Antibody Fv design against CbpM

The target was the chaperone modulatory protein CbpM from Alphaproteobacteria: MMRVDEIVEQIETLQRSDLDAWISEALISPQEDAGTLFFSEMECARIRLICTLHYELEIDAETVPVVLSLVDQLHQTRQRLLKLTAAVAAQDKAVQAAILAAIDLGDGIDEKS

The starting design was an antibody Fv: VH: QVQLVQSGAEVKKPGSSVKVSCKASGGSISDNVVSWVRQAPGQGLEWMGWISPSYGKKNYAQKFQGRVIITADESSNTAYMELNSLKSEDTAVYYCAKPDRRYGGRRASSSRAPFGIWGQGTMVTVSS VL: DIVLTQTPLSLPVSLGDQASISCRSSQSPNDYDIFNDVHWYLQKPGQSPKLLIYKTSNRASGVPDRFSGSGSGTDFTLKISRVEAEDLGVYFCSQVDAIPQTTFGAGTKLELK

A model of the two together, with the target as the first chain:
Amino acid sequence: MMRVDEIVEQIETLQRSDLDAWISEALISPQEDAGTLFFSEMECARIRLICTLHYELEIDAETVPVVLSLVDQLHQTRQRLLKLTAAVAAQDKAVQAAILAAIDLGDGIDEKS
Amino acid sequence: QVQLVQSGAEVKKPGSSVKVSCKASGGSISDNVVSWVRQAPGQGLEWMGWISPSYGKKNYAQKFQGRVIITADESSNTAYMELNSLKSEDTAVYYCAKPDRRYGGRRASSSRAPFGIWGQGTMVTVSS
Amino acid sequence: DIVLTQTPLSLPVSLGDQASISCRSSQSPNDYDIFNDVHWYLQKPGQSPKLLIYKTSNRASGVPDRFSGSGSGTDFTLKISRVEAEDLGVYFCSQVDAIPQTTFGAGTKLELK
């Protein structure tokens, strides 16, 4: 967890006014505890991506949310895939084999299934 | 092409301080960050921190927080690293380094760029 | 703090050999760090370090094409297809997190058998 003031000090190019604008636009969402705003590690990673897109690549303010949305969707999809993969790996080998055979729809060559 | 020339070797007693200079030529010390990296004899590289003169920001490795002061003087085109409360384990070669613009960001952040330009190193020996 | 683990720490070779050096990051990959990079440096005896590979796979100016870098996530590799005498020295990987802390690996000494 990192305070809002800390992340501004640590990121060379980050201006506080831009960070505040991104919060108000809901591009990033701090957590509040006892009147102090904090960012999770994941939100800090999102802030650093926005900084790279905005300051280094000079991507305009209207395009940054589009890129961020695409990365969010990729992240969500990968997390679902990792959870599914872990769930399959936790099953008996017979169940795993059945699932793999079903994925290989046109490959009925695996006669054991 | 930017070149970095550092001050000469120093021998210091424990508990004292050292201030190493790093003068830029062929470019401005302020164009991007100046980083400091040290190497104890026979050991690897250890990052100490950076200064961004144009953005007015500094960042120190946690190990050196409270002991290191990194500064830059635009009028002399020189950066400085001061290490206080010296111990024998601070015996090392101290390097300044800067990004080479060919390998980093163009005008935005240089703090993520690799170290393309290195000073020649300054040996600091701490012995009683 | 990121820990970069280089293997091997010493790599004895004959001239003309292929060499491979591994750098493993303790930082877990995240989908928002799409600019997660490792850089490689060579330090010859009595000299300052010199940049070889930046952003995982790009050769710095003047670096021969026998050097190649690859990797993603936490695992990164530097390869030398045919070792020459001028390649001897200590190789360091480095990584910069988004709060720009730089970490170096411990180094790999490439030396003659």

The site combined a loop around target E12 with a helical face that included M42, A45, R46, R48, L49, T52, E56, D72 and H75. VH CDR-H2 and CDR-H3 surrounded E12, while VL CDR-L1 and CDR-L3 lay mainly against the helices. Numbering is sequential along each chain, and residues without a VH or VL label belong to the target. All structures and binding outcomes here were computed, and none was measured.

Trial 1. VH S109->R replaced a CDR-H3 serine that rested against target E56. The predicted binding outlook was strongly negative, and the starting design remained the working design. The variant could not be placed reliably on the target. Arginine might have paired with E56, but its bulk probably did not suit this part of the loop.

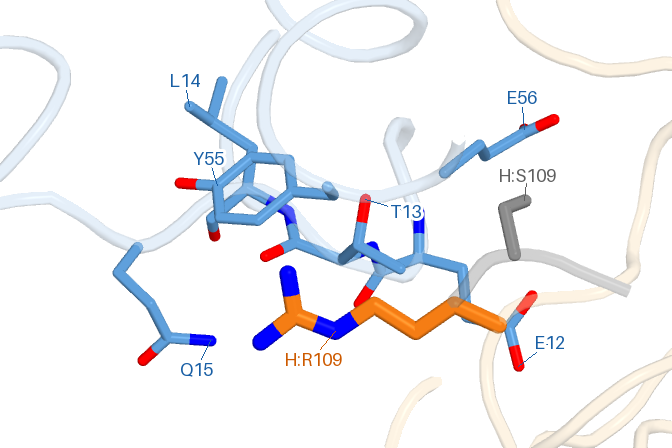
VH S109->R laid onto the earlier pose near target E12 and E56, with the old side chain gray, the new one orange and target residues blue. These views use one predicted model apiece and draw its polar contacts as dashes; a bond that most other predictions lack is treated as absent in the text.

Trial 2. VH K57->E, VL A98->K and VL P100->L were tried together. VH K57 had hydrogen-bonded to the target backbone at V8, I11, E12 and L14, VL A98 had made a backbone hydrogen bond to R48, and VL P100 had grazed Q10. With these swaps, the predicted interaction was severely undermined, and they were dropped. No dependable pose emerged. Glutamate cannot donate to backbone carbonyls as lysine does, and a lysine beside R48 could be repelled, but the effects were not separated.

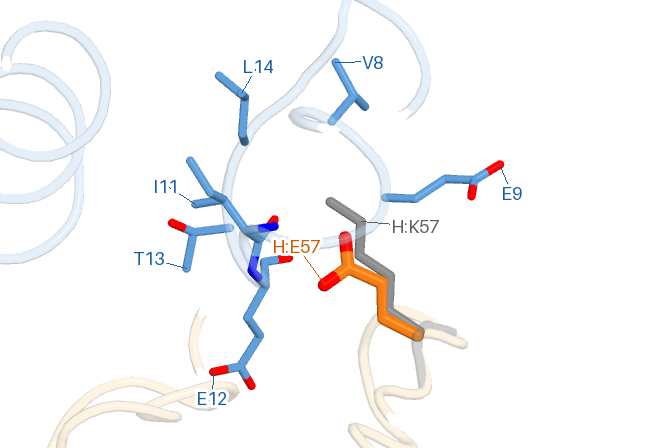
VH K57->E laid onto the earlier pose, with target V8, I11, E12 and L14.

Trial 3. VL D31->P removed a CDR-L1 aspartate that hydrogen-bonded to target H75 and formed a salt bridge with R78. The swap was predicted to enhance affinity and entered the working design. Proline packed against M42 and H75, while neighboring VL Y32 gained a hydrogen bond to R46 and lost its packing against D72 and H75. Nonpolar contact and a stiffer loop may have outweighed the lost polar bonds.

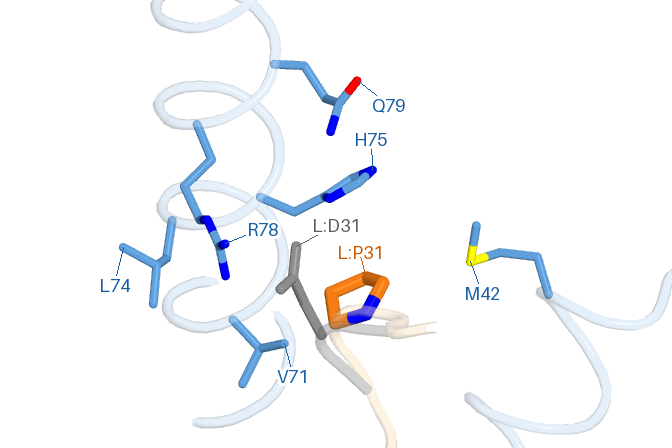
VL D31->P, with target M42, H75 and R78.

Trial 4. VH S111->A changed a CDR-H3 serine that lay against target E12 and hydrogen-bonded to it through the backbone. The computed outlook was much poorer, and serine stayed. The alanine only brushed E56, while VH Y55 lost contact with E12 and T13, and VH K57 with E9. Alanine retains the same backbone groups, so the loss probably reflected a shifted pose in this sequence background.

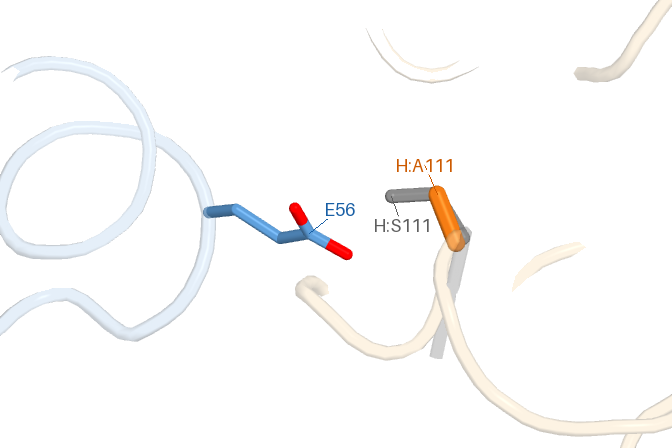
VH S111->A near target E56, with the old binder laid onto the new pose.

Trial 5. VH A108->G removed a methyl group that made only slight contact with target E56. The modelled interaction was essentially undisturbed, and the working design stood. Glycine grazed T13, VH S109 traded a hydrogen bond to E12 for one to E56, and VH S111 stopped packing against E12. The methyl group apparently contributed little.

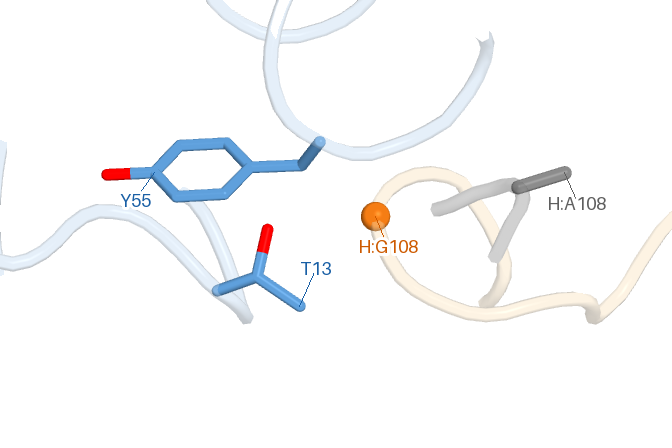
VH A108->G near target T13 and Y55, with the old binder laid onto the new pose.

Trial 6. VH V33->D, VL P31->A and VL A98->G came as a set. VH V33 had sat at the edge of target E12, VL P31 against M42 and H75, and VL A98 in a backbone hydrogen bond with R48. The set was predicted to reduce affinity and was discarded. The aspartate put negative charge near E12, VL A31 kept only H75, and VL G98 scarcely reached R48. VH S109 and VH S111 also lost hydrogen bonds to E12. Repulsion and thinner packing were both plausible causes.

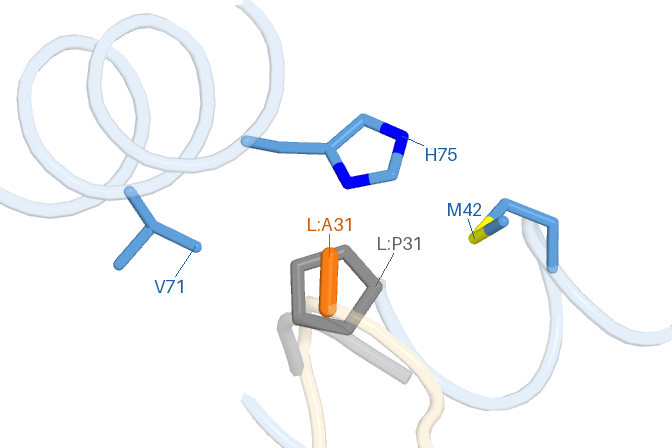
VL P31->A, with target M42, V71 and H75.

Trial 7. VL A98->V enlarged the CDR-L3 residue whose backbone bonded to target R48. The predicted outlook was positive, and valine joined the working design. It kept that bond and added packing against A45 and R48. The branched side chain probably filled space against the helix that alanine had left open.

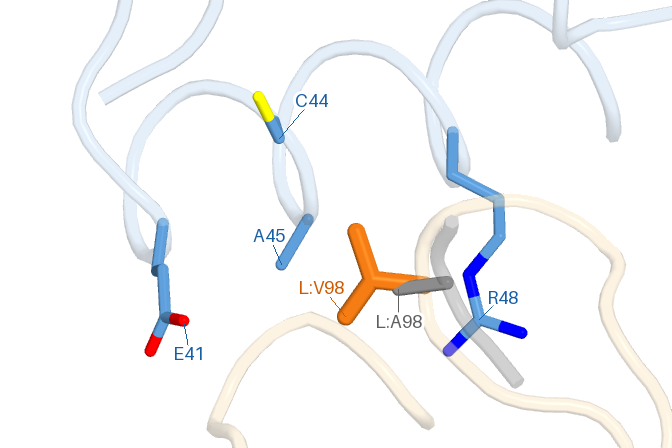
VL A98->V, with target C44, A45 and R48.

Trial 8. VL Y32->V replaced a tyrosine that packed against target M42, A45, R46, L49 and V71 and hydrogen-bonded to R46 and D72. The swap sharply weakened the predicted interaction and was not kept. The complex no longer had a well-defined pose. Valine was probably too short to span this surface, and it offered no polar group to D72.

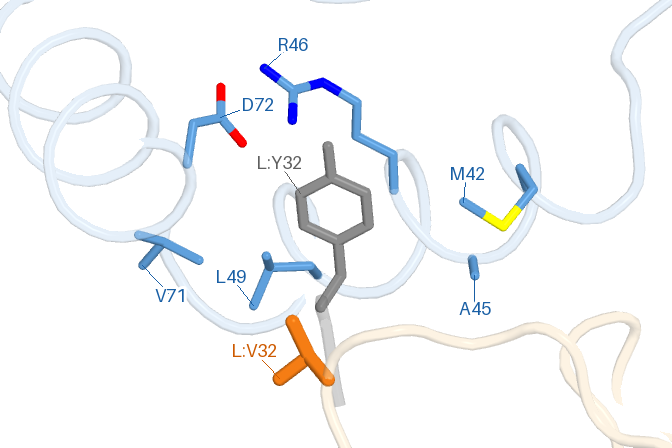
VL Y32->V, with target M42, A45, R46, L49, V71 and D72.

Trial 9. VH K57->V, VL Y32->I and VL D37->N were combined. VH K57 had bonded to the backbone of the target's E12 loop, VL Y32 had lain between the helices, and VL D37 had no consistent target contact. The variant was computed to lose a great deal of affinity and was set aside. Its placement was uncertain. Putting aliphatic residues in place of the lysine and tyrosine was the likely cause, though no swap was isolated here.

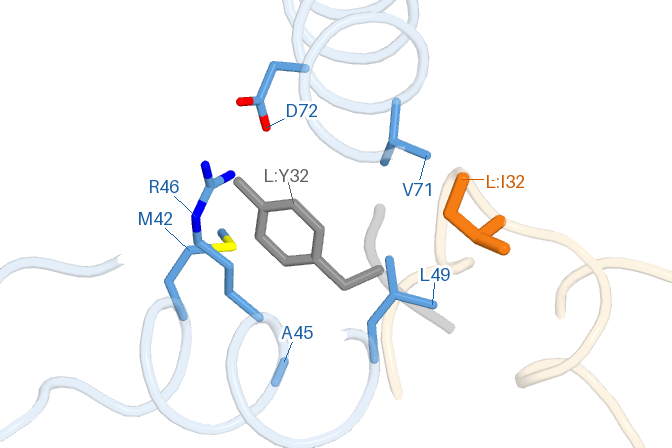
VL Y32->I laid onto the earlier pose, with target M42, A45, R46, L49, V71 and D72.

Trial 10. VH R101->P, VH S111->A and VL P100->D were made together. VH R101 had no lasting target contact, VH S111 packed and backbone-bonded to E12, and VL P100 grazed Q10. The predicted outlook was favorable, and all three entered the working design. VL D100 formed a salt bridge with R48 and a hydrogen bond to the E12 backbone. VH P101 stayed off the target, and VH A111, unlike in trial 4, preserved the serine's contacts. VH K58 gained a backbone hydrogen bond to E9, while VH R107 lost its salt bridge with E58. The aspartate offered the most visible explanation, but the proline might also have reshaped CDR-H3, so the credit stayed with the set.

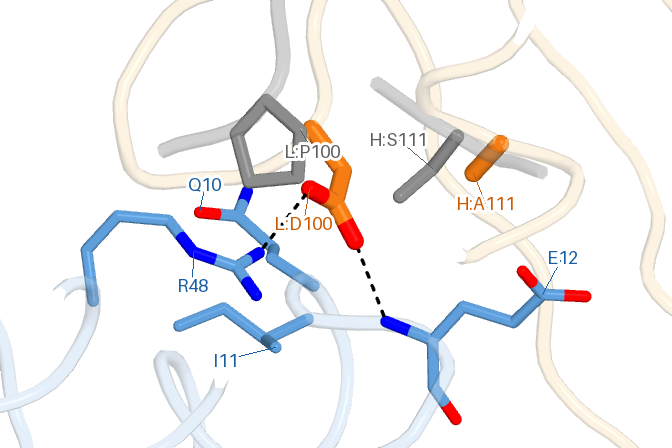
VL P100->D and VH S111->A, with target Q10, I11, E12 and R48.

Trial 11. VH K57->Y replaced the CDR-H2 lysine that bonded to the target backbone at V8, I11, E12 and L14 and lay against E9 and E12. The swap badly undermined the modelled interaction, so lysine stayed. Tyrosine made only glancing contact with E9, T13, L14 and Q15, and VH K58 lost its bond to E9. New contacts elsewhere, including a hydrogen bond from VH N59 to Q10, did not compensate. A ring probably could not imitate an ammonium group nested among backbone carbonyls.

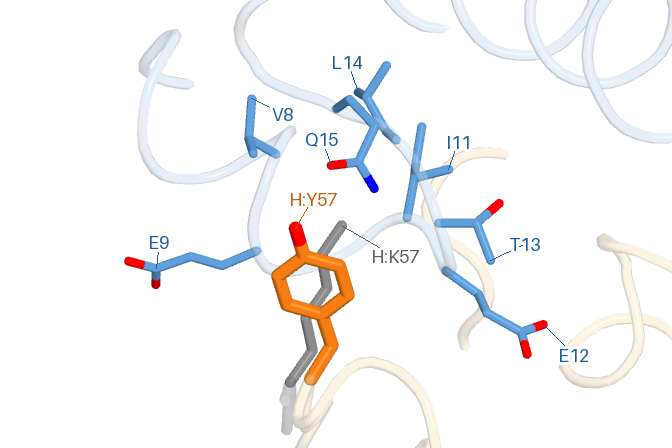
VH K57->Y, with target V8, E9 and I11 through Q15.

Trial 12. VH Y55->R changed a CDR-H2 tyrosine that rested on target E12 and T13. The swap was predicted to be affinity-neutral and was not adopted. Arginine kept both contacts and added a salt bridge with E12, and VH R107 regained its bridge with E58. The cost of stripping water from the charges may have offset those gains.

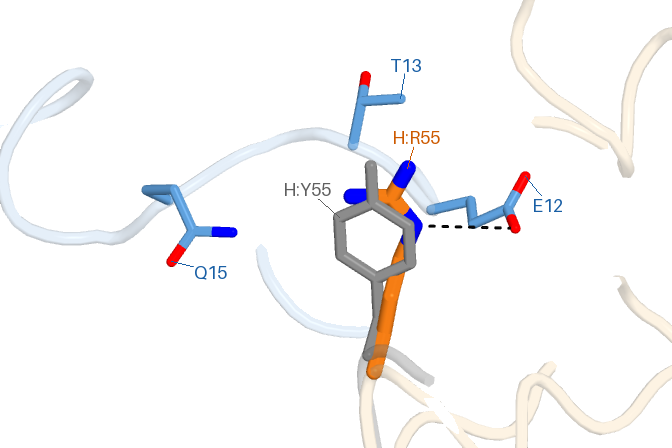
VH Y55->R, with target E12, T13 and Q15.

Trial 13. VL Y32->W, VL V98->Y and VL Q101->H were tried together. VL Y32 had packed between the helices and bonded to target R46 and D72, VL V98 had lain against A45 and R48, and VL Q101 had brushed Q10. The computed outlook was negative, and the working design was unchanged. Tryptophan kept the packing and the D72 bond but lost the R46 bond. VL Y98 also reached C44, and VL H101 bonded to Q10, while VH K58 lost its bond to E9. The larger rings may have strained the fit, but the contacts did not clearly explain the decline.

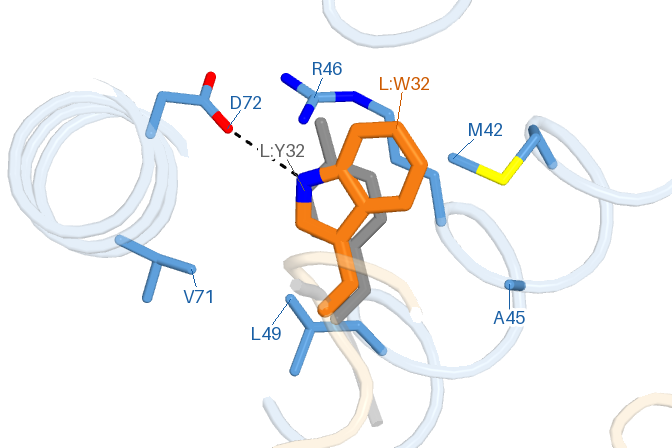
VL Y32->W, with target M42, A45, R46, L49, V71 and D72.

Trial 14. VH A108->G was tried in the updated working design, where the alanine still only grazed target E56. The swap left the predicted interaction about as it was, and alanine remained. Glycine lightly touched target T13, Y55 and E56, and VH R107 formed a salt bridge with E58. As in trial 5, the position appeared peripheral.

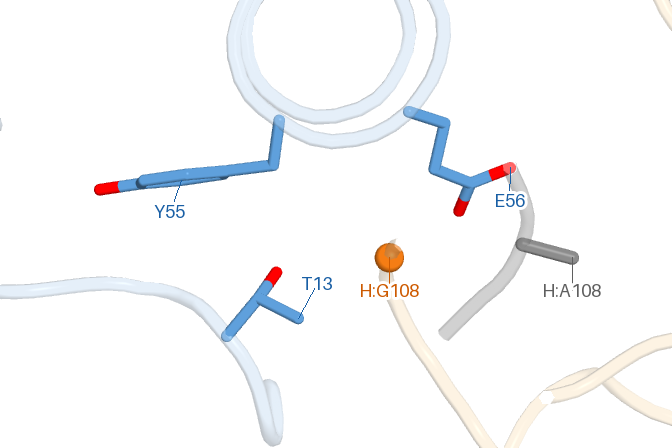
VH A108->G near target T13, Y55 and E56, with the old binder laid onto the new pose.

Trial 15. VH Y55->S, VH R112->Y and VL F35->K came together. VH Y55 had covered target E12 and T13, VH R112 had packed against R48 despite their like charges, and VL F35 had lain on L49, T52 and L57. The combination lowered the expected affinity and was dropped. The serine lost steady contact, the tyrosine hardly reached R48, and VH S52 let go of E12. VL K35 kept T52 and gained a salt bridge with E56 but left both leucines. Lost packing probably outweighed the better charge pairing, with no single swap identifiable as the cause.

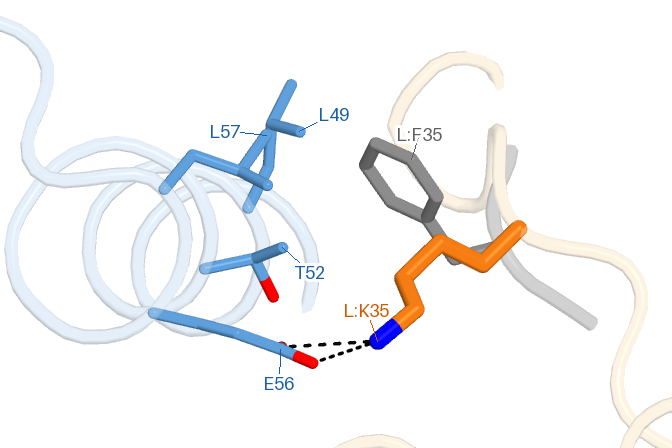
VL F35->K, with target L49, T52, E56 and L57.

Trial 16. VH R106->N changed a CDR-H3 arginine that had no persistent target contact. The predicted outlook was neutral, and arginine was retained. Asparagine also stayed clear of the target, which suggested that this side chain mattered little to the interface.

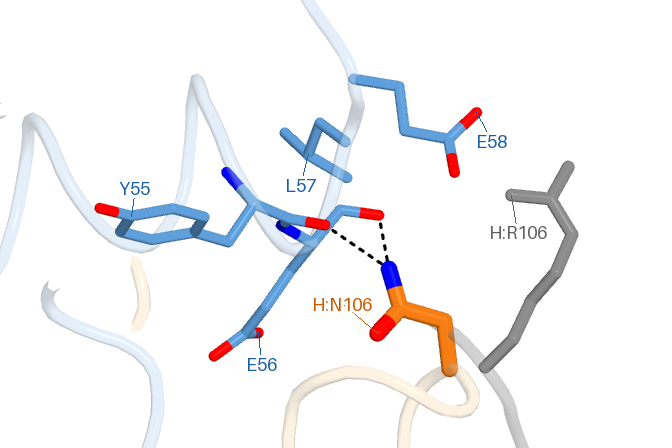
VH R106->N, with target Y55, E56, L57 and E58.

Trial 17. VH K57->V, this time alone, replaced the lysine bonded to the backbone of the target's E12 loop. The swap greatly weakened the computed interaction and was not kept. Valine packed against E12 but made none of the lysine's hydrogen bonds, and VH K58 lost its bond to E9. Added packing by VH A108 and VL D100 did not make up for this, supporting the inference that the site needed lysine's reach and charged hydrogen-bond donor.

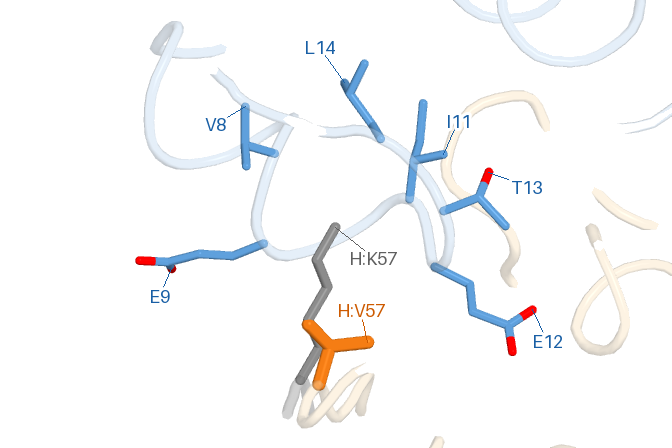
VH K57->V, with target V8, E9 and I11 through L14.

The best design overall came from trial 10 and carried VH R101->P, VH S111->A, VL D31->P, VL A98->V and VL P100->D. Its modelled interface was confident, and its predicted binding was far better than that of the start.

Final design: VH: QVQLVQSGAEVKKPGSSVKVSCKASGGSISDNVVSWVRQAPGQGLEWMGWISPSYGKKNYAQKFQGRVIITADESSNTAYMELNSLKSEDTAVYYCAKPDPRYGGRRASSARAPFGIWGQGTMVTVSS VL: DIVLTQTPLSLPVSLGDQASISCRSSQSPNPYDIFNDVHWYLQKPGQSPKLLIYKTSNRASGVPDRFSGSGSGTDFTLKISRVEAEDLGVYFCSQVDVIDQTTFGAGTKLELK

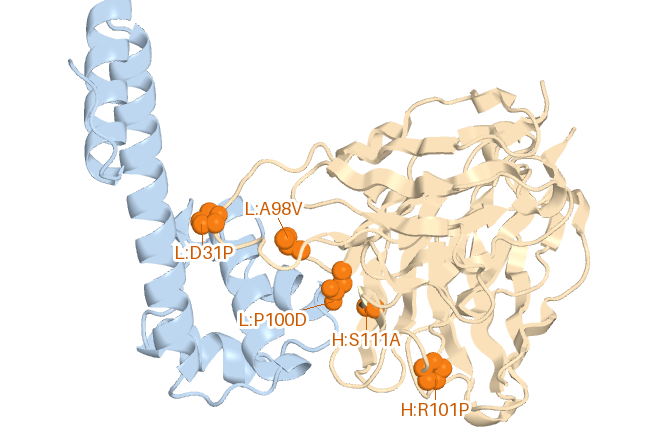
The whole final complex, with the target pale blue, the binder pale orange and the side chains that differ from the start as orange spheres.

Against this target, the predictions favored two anchors. One was lysine at VH 57, bonding to the backbone of the E12 loop, with VH W50, VH S52, VH Y55, VH S110 and VH A111 gathered around E12. The other was tyrosine at VL 32, packed between the helices and bonded to R46 and D72. Around these, they favored compact nonpolar residues: proline at VL 31 against M42 and H75, and valine at VL 98 against A45 and R48. Aspartate at VL 100 beside R48 and phenylalanine at VL 35 over L49 and L57 also looked suitable, though both were judged only within combined swaps.

The predictions argued against replacing VH K57, shrinking VL Y32 to an aliphatic residue or putting arginine at VH 109, and less directly against an acid at VH 33 near E12. Alanine at VH 111 was tolerated only alongside VH P101 and VL D100. Swaps at VH 106 and VH 108, and arginine at VH 55, made little predicted difference. Overall, the models favored keeping both anchors and close packing around them, and an added salt bridge did not reliably improve predicted binding.